# Designing a minibinder for a GIY-YIG nuclease family protein

The target is a GIY-YIG nuclease family protein from Gammaproteobacteria.

Target sequence: MRERMPAVYLMASKRHGTLYVGVTSDLVQRVWQHRTDAAEGFTRKHRVHQLVWYEQATTMESAILREKQLKKWERAWKIEMIERENPAWRDLWPEISGDSSG

Starting binder: QSNLSSEEALEILVDAKDFEDDFDDDTIADILIYYASPNNEKLIVKAIERMSSSQRKRVFKALKQYYAFNPSEKYSSEYRLLYRLFKEAIKNQ

This is the structural model for those sequences.
């Protein structure tokens, strides 16, 4: 079965650390790649491994547009969005990975 | 579960003002994998044409890594399509 759950997400190196905005059709695998440095590029270089925010979208197109929008946001706005739902900057990986914690 | 407007999503990718600055390589691969089909071949070719030669190689690597983690999909028609298009684009640059 192909993963058809588009999502926009933010990774962070730590609370108020380096932020990475991404979009994916397979959130669990994409975040796992970031956490394990299997993904090349920015998150590997800056050790951006914690999922701190995500939003499932109904279509991949809307997720893509949302990701482009968020990439252009001021850093302070991204931080405010994170803290509205995740004020402790918890790593959200356990919630999406299929652990029973969720 | 209806057919999403894959042309609109791929056109966003094709129409990006500064393609390499707007999307990282793993994101491009993810989008291409999601929309891979024969009906989208022309738009996928256009997206590949916007890539630099170095980006084509990096995105192709990201594509292959995805299918290495998903071996049941390795022989899918979607993977075969993307593999062929990238091989052709890299060969011809």
């Amino acid at each position: 079965m192909r993963e058809r759950m588009p999502a926009v997400y933010l990774m962070a190196s730590k609370r108020h650390g380096t932020l990475y905005v991404g979009v994916t059709s397979d959130l669990v695998q994409r975040v796992w790649q970031h956490r394990t440095d299997a993904a090349e590029g920015f998150t590997r270089k800056h050790r951006v491994h914690q999922l701190v925010w995500y939003e499932q979208a109904t279509t991949m197109e809307s997720a893509i547009l949302r990701e482009k929008q968020l990439k252009k946001w001021e850093r302070a706005w991204k931080i405010e969005m994170i803290e509205r739902e995740n004020p402790a900057w918890r790593d959200l990986w356990p919630e999406i990975s299929g652990d029973s914690s969720g | 579960q209806s057919n999403l407007s894959s042309e609109e999503a791929l056109e966003i990718l094709v129409d990006a003002k500064d393609f390499e600055d707007d999307f990282d390589d793993d994101t491009i691969a993810d989008i291409l994998i999601y929309y891979a089909s024969p009906n989208n071949e022309k738009l996928i070719v256009k997206a590949i044409e916007r890539m630099s030669s170095s980006q084509r190689k990096r995105v192709f690597k990201a594509l292959k890594q995805y299918y290495a983690f998903n071996p049941s999909e390795k022989y899918s028609s979607e993977y075969r399509l993307l593999y062929r298009l990238f091989k052709e684009a890299i060969k011809n640059q």

Every structure and every change in binding here comes from computer prediction, with nothing measured in the lab.

## A9G, T27S and Y66D

In the starting binder, our template, A9 in helix 1 rests on target E61. T27 in helix 2 grazes target Y20, V23 and R30, and Y66 in helix 4 lies against target Q29. How do A9G, T27S and Y66D affect predicted binding strength?

Result: It increases, and this mutant becomes the template. S27 hydrogen-bonds to target E67 and the V23 backbone. D66 forms a salt bridge with target R2 and a hydrogen bond with Q29, while G9 makes only faint contact. The new polar pairings plausibly help, though no substitution is tested alone.

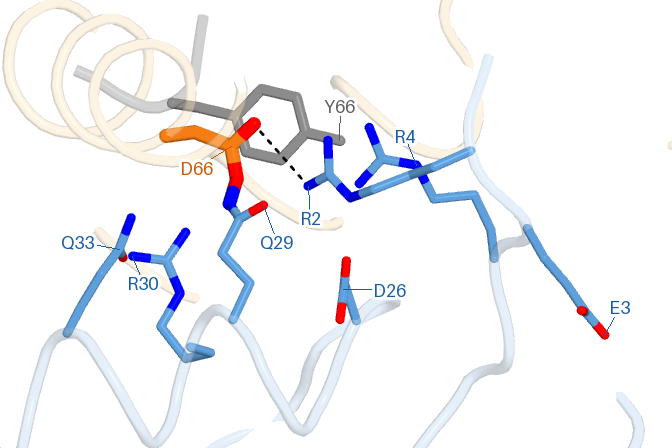
Y66D with target R2, Q29 and R30, showing the old side chain in gray, the new in orange and target residues in blue. The close-ups each come from a single predicted structure, whose polar contacts are dashed; a bond that most other predictions lack is treated as absent in the text.

## D24S

Binder loop residue D24 hydrogen-bonds to target Y20 and forms a salt bridge with K71. True or false: D24S would outperform the template, the best design so far, in predicted binding.

Result: True, and D24S is carried forward. S24 stays against target Y20, hydrogen-bonds to the V21 backbone and uses its own backbone to bond with E67. Binder D26 takes over the bond to Y20. A small, neutral side chain probably fits beside acidic E67 well enough to outweigh the lost salt bridge.

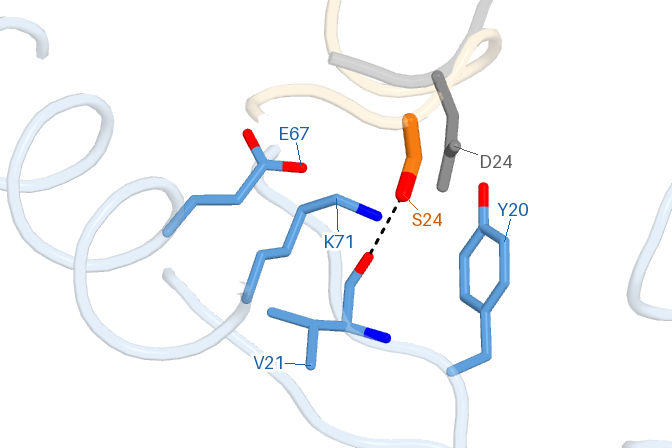
D24S with target Y20, V21, E67 and K71.

## A16G and F23M

In the binder's loop, A16 brushes target K68 and F23 sits against I64. True or false: A16G with F23M would cost the binder some predicted binding.

Result: True, a great deal is lost, and the template stays. G16 has no lasting contact, M23 only skims target I64, E67 and K71, and binder S24 loses its bonds to V21 and E67. Removing the ring or adding a flexible glycine may unsettle the loop.

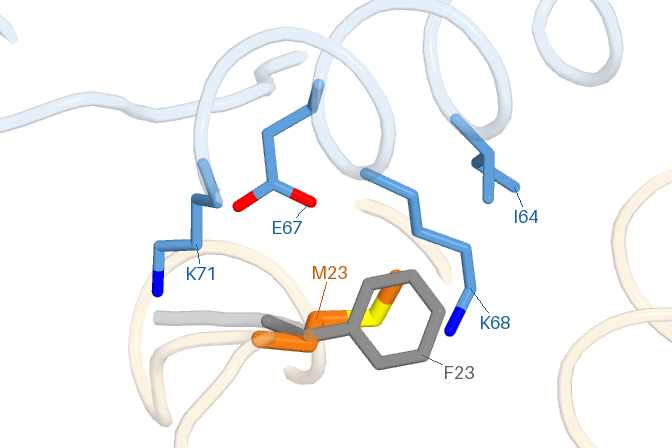
F23M with target I64, E67, K68 and K71.

## F23Y and Y34W

Binder F23 contacts target I64, while Y34 in helix 2 lies across target R4, S25 and M60. What do F23Y and Y34W do to predicted binding strength?

Result: It decreases, so neither is kept. Y23 reaches target E67 and K68 as well as I64, and W34 adds P6 to the old partners. The contacts do not explain the loss, and a larger ring that touches more need not fit better.

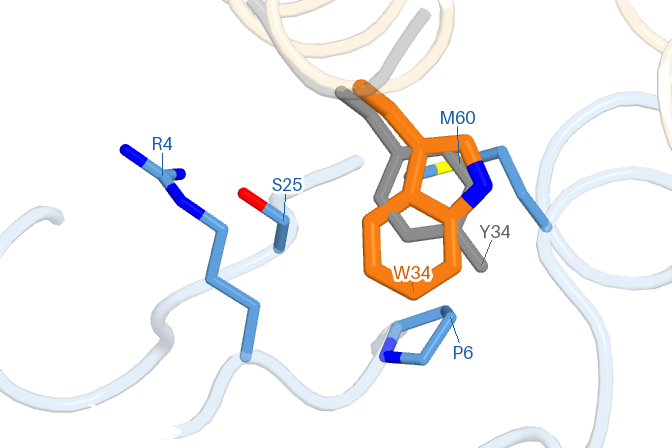
Y34W with target R4, P6, S25 and M60.

## S27E, Y35K and D66S

Binder S27 bonds to target V23 and E67, Y35 in helix 2 covers target M60, and D66 pairs with target R2 and Q29. Would the S27E, Y35K, D66S mutant be expected to outperform the template?

Result: No, it falls far short and is discarded. The model cannot place it reliably, so its contacts are unknown. Each substitution is a suspect: E27 would bring an acid toward target E67, K35 puts charge where a ring met methionine, and S66 cannot form a salt bridge.

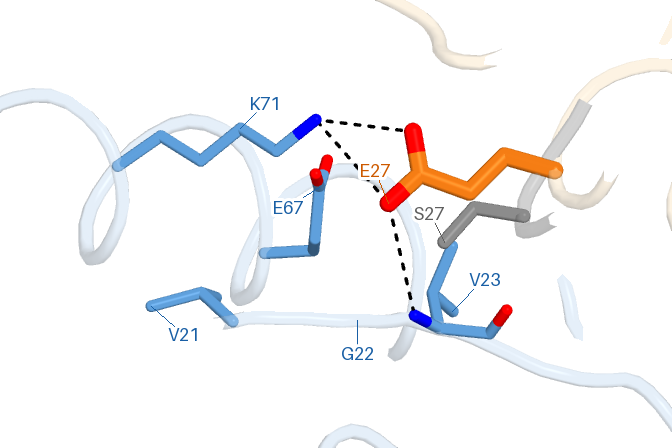
S27E with target V21, V23, E67 and K71.

## A16S and F19I

In the binder's loop, A16 lightly touches target K68, and F19 has no regular partner on the target. True or false: A16S with F19I would cost predicted binding.

Result: False; binding is predicted to improve, and both enter the template. Neither new residue holds a target contact. Nearby, however, binder D22 gains salt bridges with target K68 and K72, and F23 settles against E67. The pair may act indirectly by reshaping the loop.

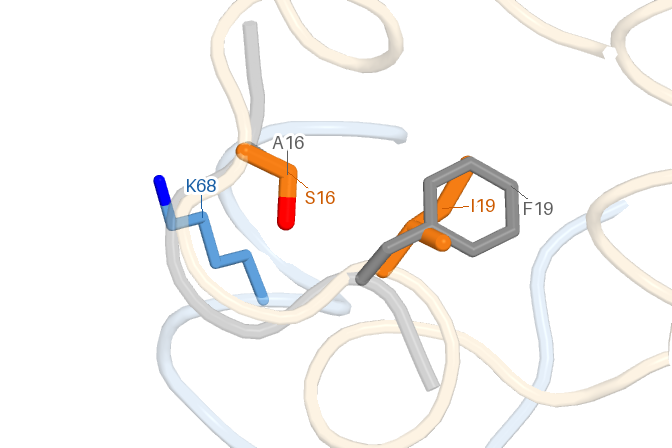
A16S and F19I with target K68.

## D21E and E73L

Two binder loop residues change: D21, which grazes target K71, and E73, which has no consistent contact. What is the predicted impact of D21E and E73L?

Result: Binding strength is essentially unaffected, and the template stands. E21 still only grazes target K71. L73 meets target M1, while binder D66 loses its bond to Q29. Contact with a chain end, often mobile, may be worth little.

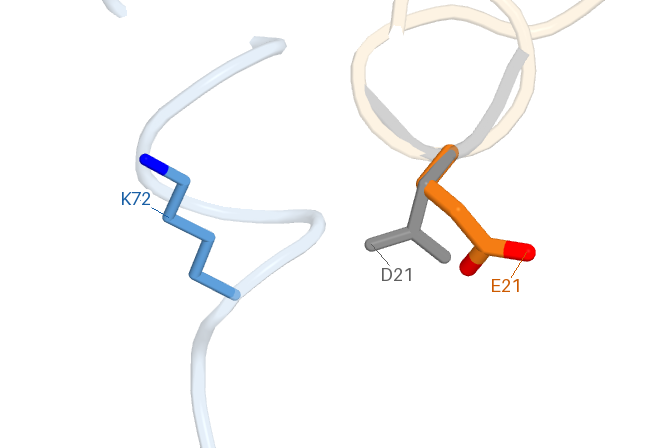
D21E with target K72.

## S5A, S16D and I33L

Binder loop residue S5 brushes target E61, S16 holds no contact, and I33 in helix 2 brushes target R4. True or false: the S5A, S16D, I33L mutant would beat the template in predicted binding.

Result: False, they roughly tie, and the template is retained. A5 has no lasting contact and L33 remains marginal. D16 gains a salt bridge with target K68 as binder D22 loses its own, so the lysine seems merely to change partners. Hydrogen bonds to target Y20 and Q29 also drop out.

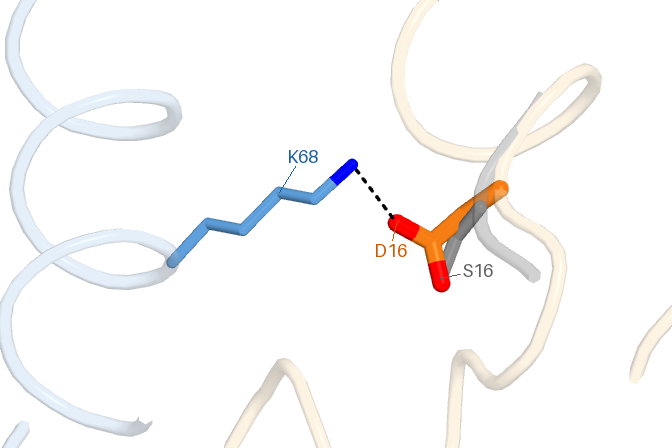
S16D with target K68.

## E8R

E8, in binder helix 1, presses against target E61, putting two negative charges together. Would E8R cost any predicted binding?

Result: No, binding is retained at about the same level, and the template is unchanged. R8 lies against target E61 without forming a salt bridge. The like charges were perhaps a minor burden, as they can be where water screens them.

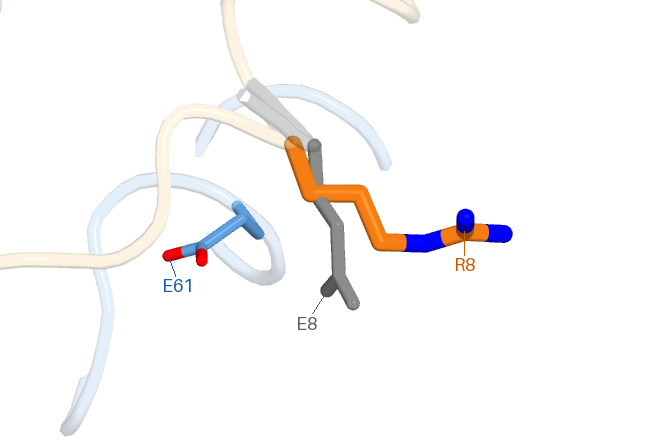
E8R with target E61.

## Q65V

Q65, in binder helix 4, touches target A39 and hydrogen-bonds to the E40 backbone. How does Q65V affect predicted binding strength?

Result: It hardly changes, and the template keeps Q65. Valine cannot make that side-chain bond and only skims target Q33 and A38, suggesting that the bond contributes little.

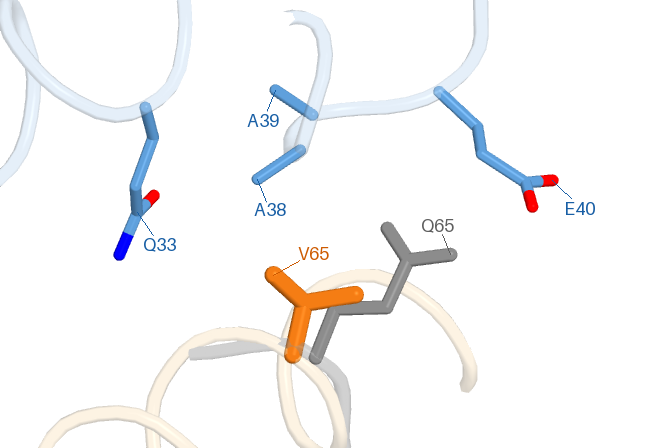
Q65V with target Q33, A38, A39 and E40.

## R80K

R80, in binder helix 5, makes no sustained contact with the target. True or false: R80K would outperform the template in the prediction.

Result: False, the two are about level, and R80 stays. K80 keeps the charge and likewise holds no contact. Binder D66, N70 and E73 pick up contacts with target R2, with no evident benefit.

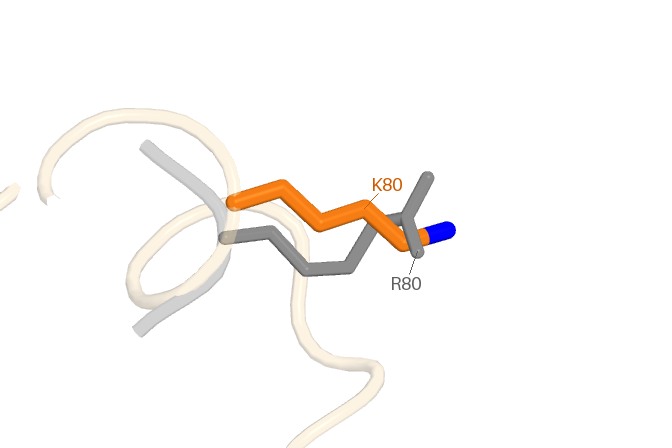
R80K, with no target residue close enough to draw.

## E8R, A47V and A62S

Binder E8 still sits against target E61, while A47 in helix 3 and A62 in helix 4 have no steady target partners. True or false: E8R, A47V and A62S together would cost predicted binding.

Result: False; predicted binding rises, and this mutant is the new template. R8 rests on target E61, S62 grazes R30, and V47 has no target contact. Binder L13 now settles onto target I64. Since E8R alone ties, the gain probably needs at least one of the other substitutions, perhaps through a shift in helix packing.

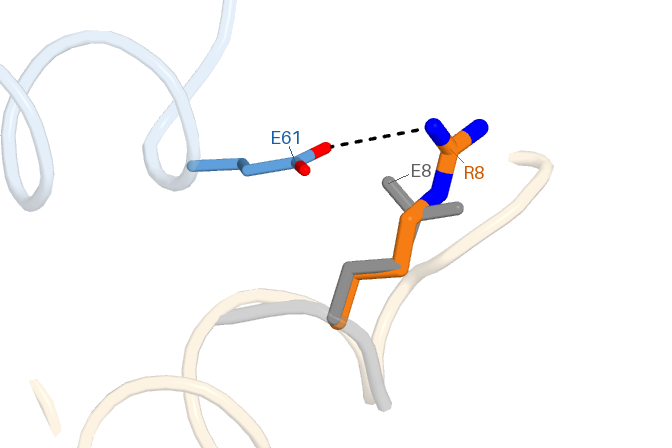
E8R with target E61.

## N3L, I33L and N40A

In this template, N3 near the binder's start, I33 in helix 2 and N40 in helix 3 all lack lasting target contacts. What do N3L, I33L and N40A do to predicted binding strength?

Result: It stays about the same, and none is adopted. Of the three, only L33 reaches the target, brushing R4. Binder S24 moves its hydrogen bond from target Y20 to the V21 backbone, and D66 lets go of Q29. These peripheral positions appear tolerant.

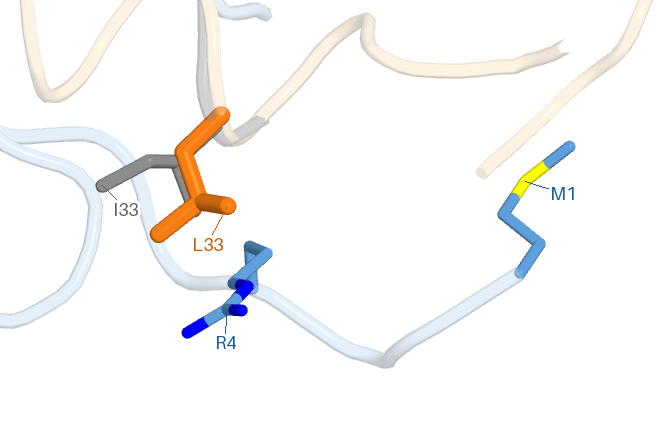
I33L with target M1 and R4.

## K74R and S76T

K74 and S76 lie in the binder loop before helix 5, and neither engages the target. Is the K74R, S76T mutant predicted to outperform the template?

Result: No, they effectively tie, so the template remains. Both substitutions preserve the chemistry and neither adds a contact, which likely explains the tie.

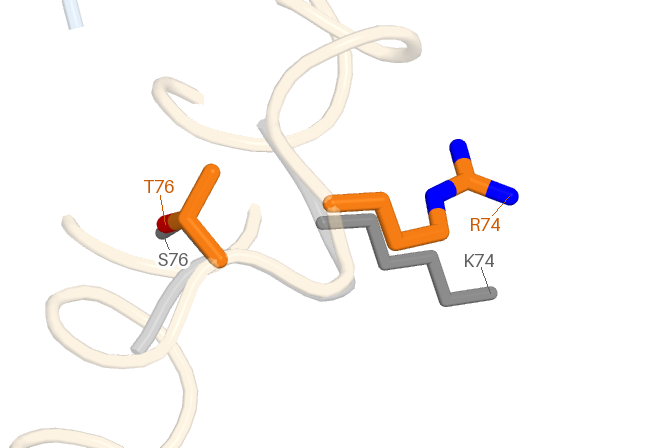
K74R and S76T, with no target residue near enough to draw.

## I31H, Y67D and N70V

I31, in binder helix 2, nestles against target I64. Y67 in helix 4 has no regular target contact, and loop residue N70 hydrogen-bonds to target Q29. True or false: I31H, Y67D and N70V would cost predicted binding.

Result: True, the loss is large, and the mutant is dropped. No trustworthy bound arrangement emerges. H31 would put a polar ring against a hydrophobic surface, V70 cannot keep the side-chain bond, and D67 might disturb the binder's fold. Their shares cannot be separated.

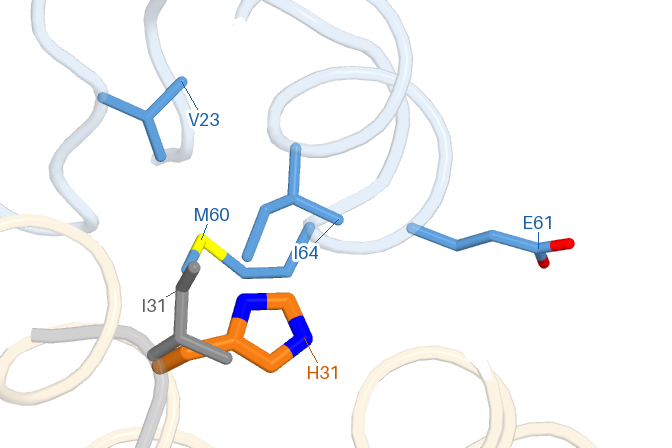
I31H with target V23, M60, E61 and I64.

## L13N and I33L

L13, in binder helix 1, leans on target I64, while I33 has no firm contact. What is the predicted impact of L13N with I33L?

Result: Binding strength falls sharply, with the mutant's placement left uncertain, and the template stays. I33L appears in two earlier mutants that tie, so L13N is the likelier cause. A polar amide is probably a poor replacement for leucine against target I64.

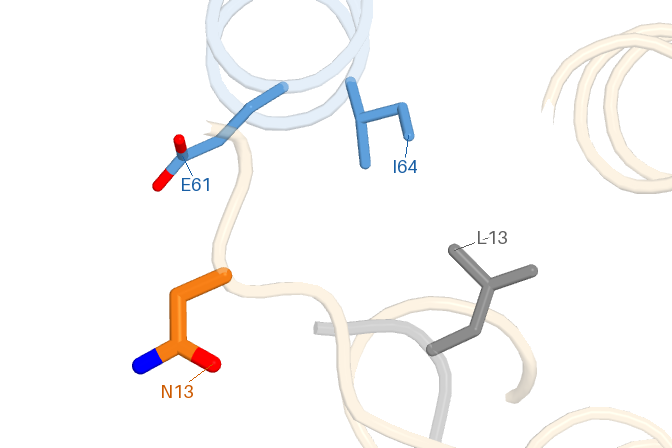
L13N with target E61 and I64, the mutant overlaid on the template's pose.

## N40A

Binder N40, in helix 3, makes no steady contact with the target. True or false: N40A alone would outperform the template in predicted binding.

Result: False, they roughly tie, and N40 stays. A40 has no contact either. Binder S24 again trades target Y20 for V21, and D66 releases Q29, suggesting that these hydrogen bonds can rearrange at little cost.

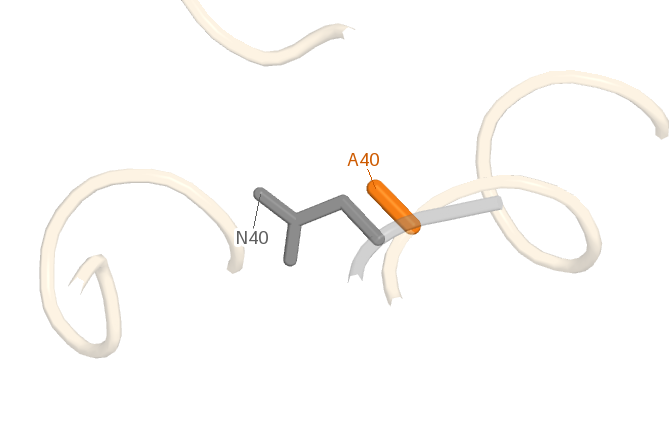
N40A, with no target residue close enough to show.

## D21E, Q65V and S77P

Binder D21 grazes target K71, Q65 rests on target A39, and S77 in helix 5 holds no target contact. Would D21E, Q65V and S77P cost any predicted binding?

Result: No, binding holds about level, and the template is kept. E21 still grazes target K71, V65 lies against Q33, and P77 makes no contact. Position 65 again seems undemanding.

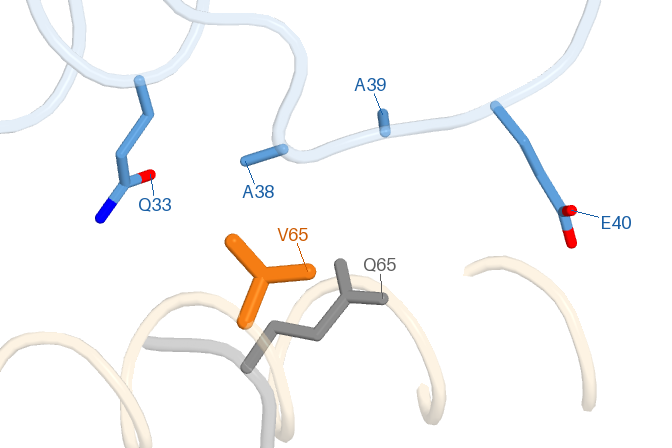
Q65V with target Q33, A38, A39 and E40.

## The final design

The best design overall carries E8R, A9G, A16S, F19I, D24S, T27S, A47V, A62S and Y66D. It is predicted to bind far better than the starting binder, and its interface is modelled with confidence.

Final binder: QSNLSSERGLEILVDSKDIEDDFSDDSIADILIYYASPNNEKLIVKVIERMSSSQRKRVFKSLKQDYAFNPSEKYSSEYRLLYRLFKEAIKNQ

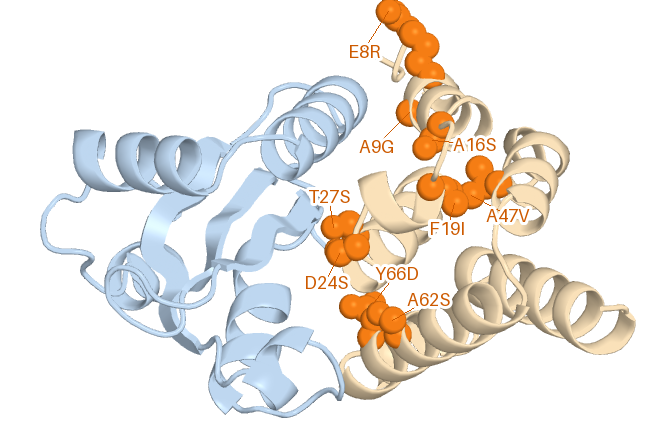
The final complex, with the target in pale blue, the binder in pale orange and side chains that differ from the start as orange spheres.

## What this target wants

The predictions favor hydrophobic cover for target M60, I64 and L65, supplied by binder I12, L13, F23, I31, Y34 and Y35. Beside that patch, they favor small hydroxyl side chains at binder positions 24 and 27, bonding to target Y20, E67 and the V23 backbone.

Around these, the favored design matches charges: binder D22 with target K68 and K72, binder D30 and D66 with target R30, and binder K61 with target E40. Binder N70 adds a hydrogen bond to target Q29. Positions 21, 33, 40, 65 and 80 tolerate the substitutions tried.

The predictions argue against polar or charged residues at binder positions 13, 31 and 35, an acid at 27, replacing F23 and enlarging Y34, although each of these warnings comes from a mutant with several substitutions. They also give little reason to add a marginal contact, or a salt bridge that merely displaces another.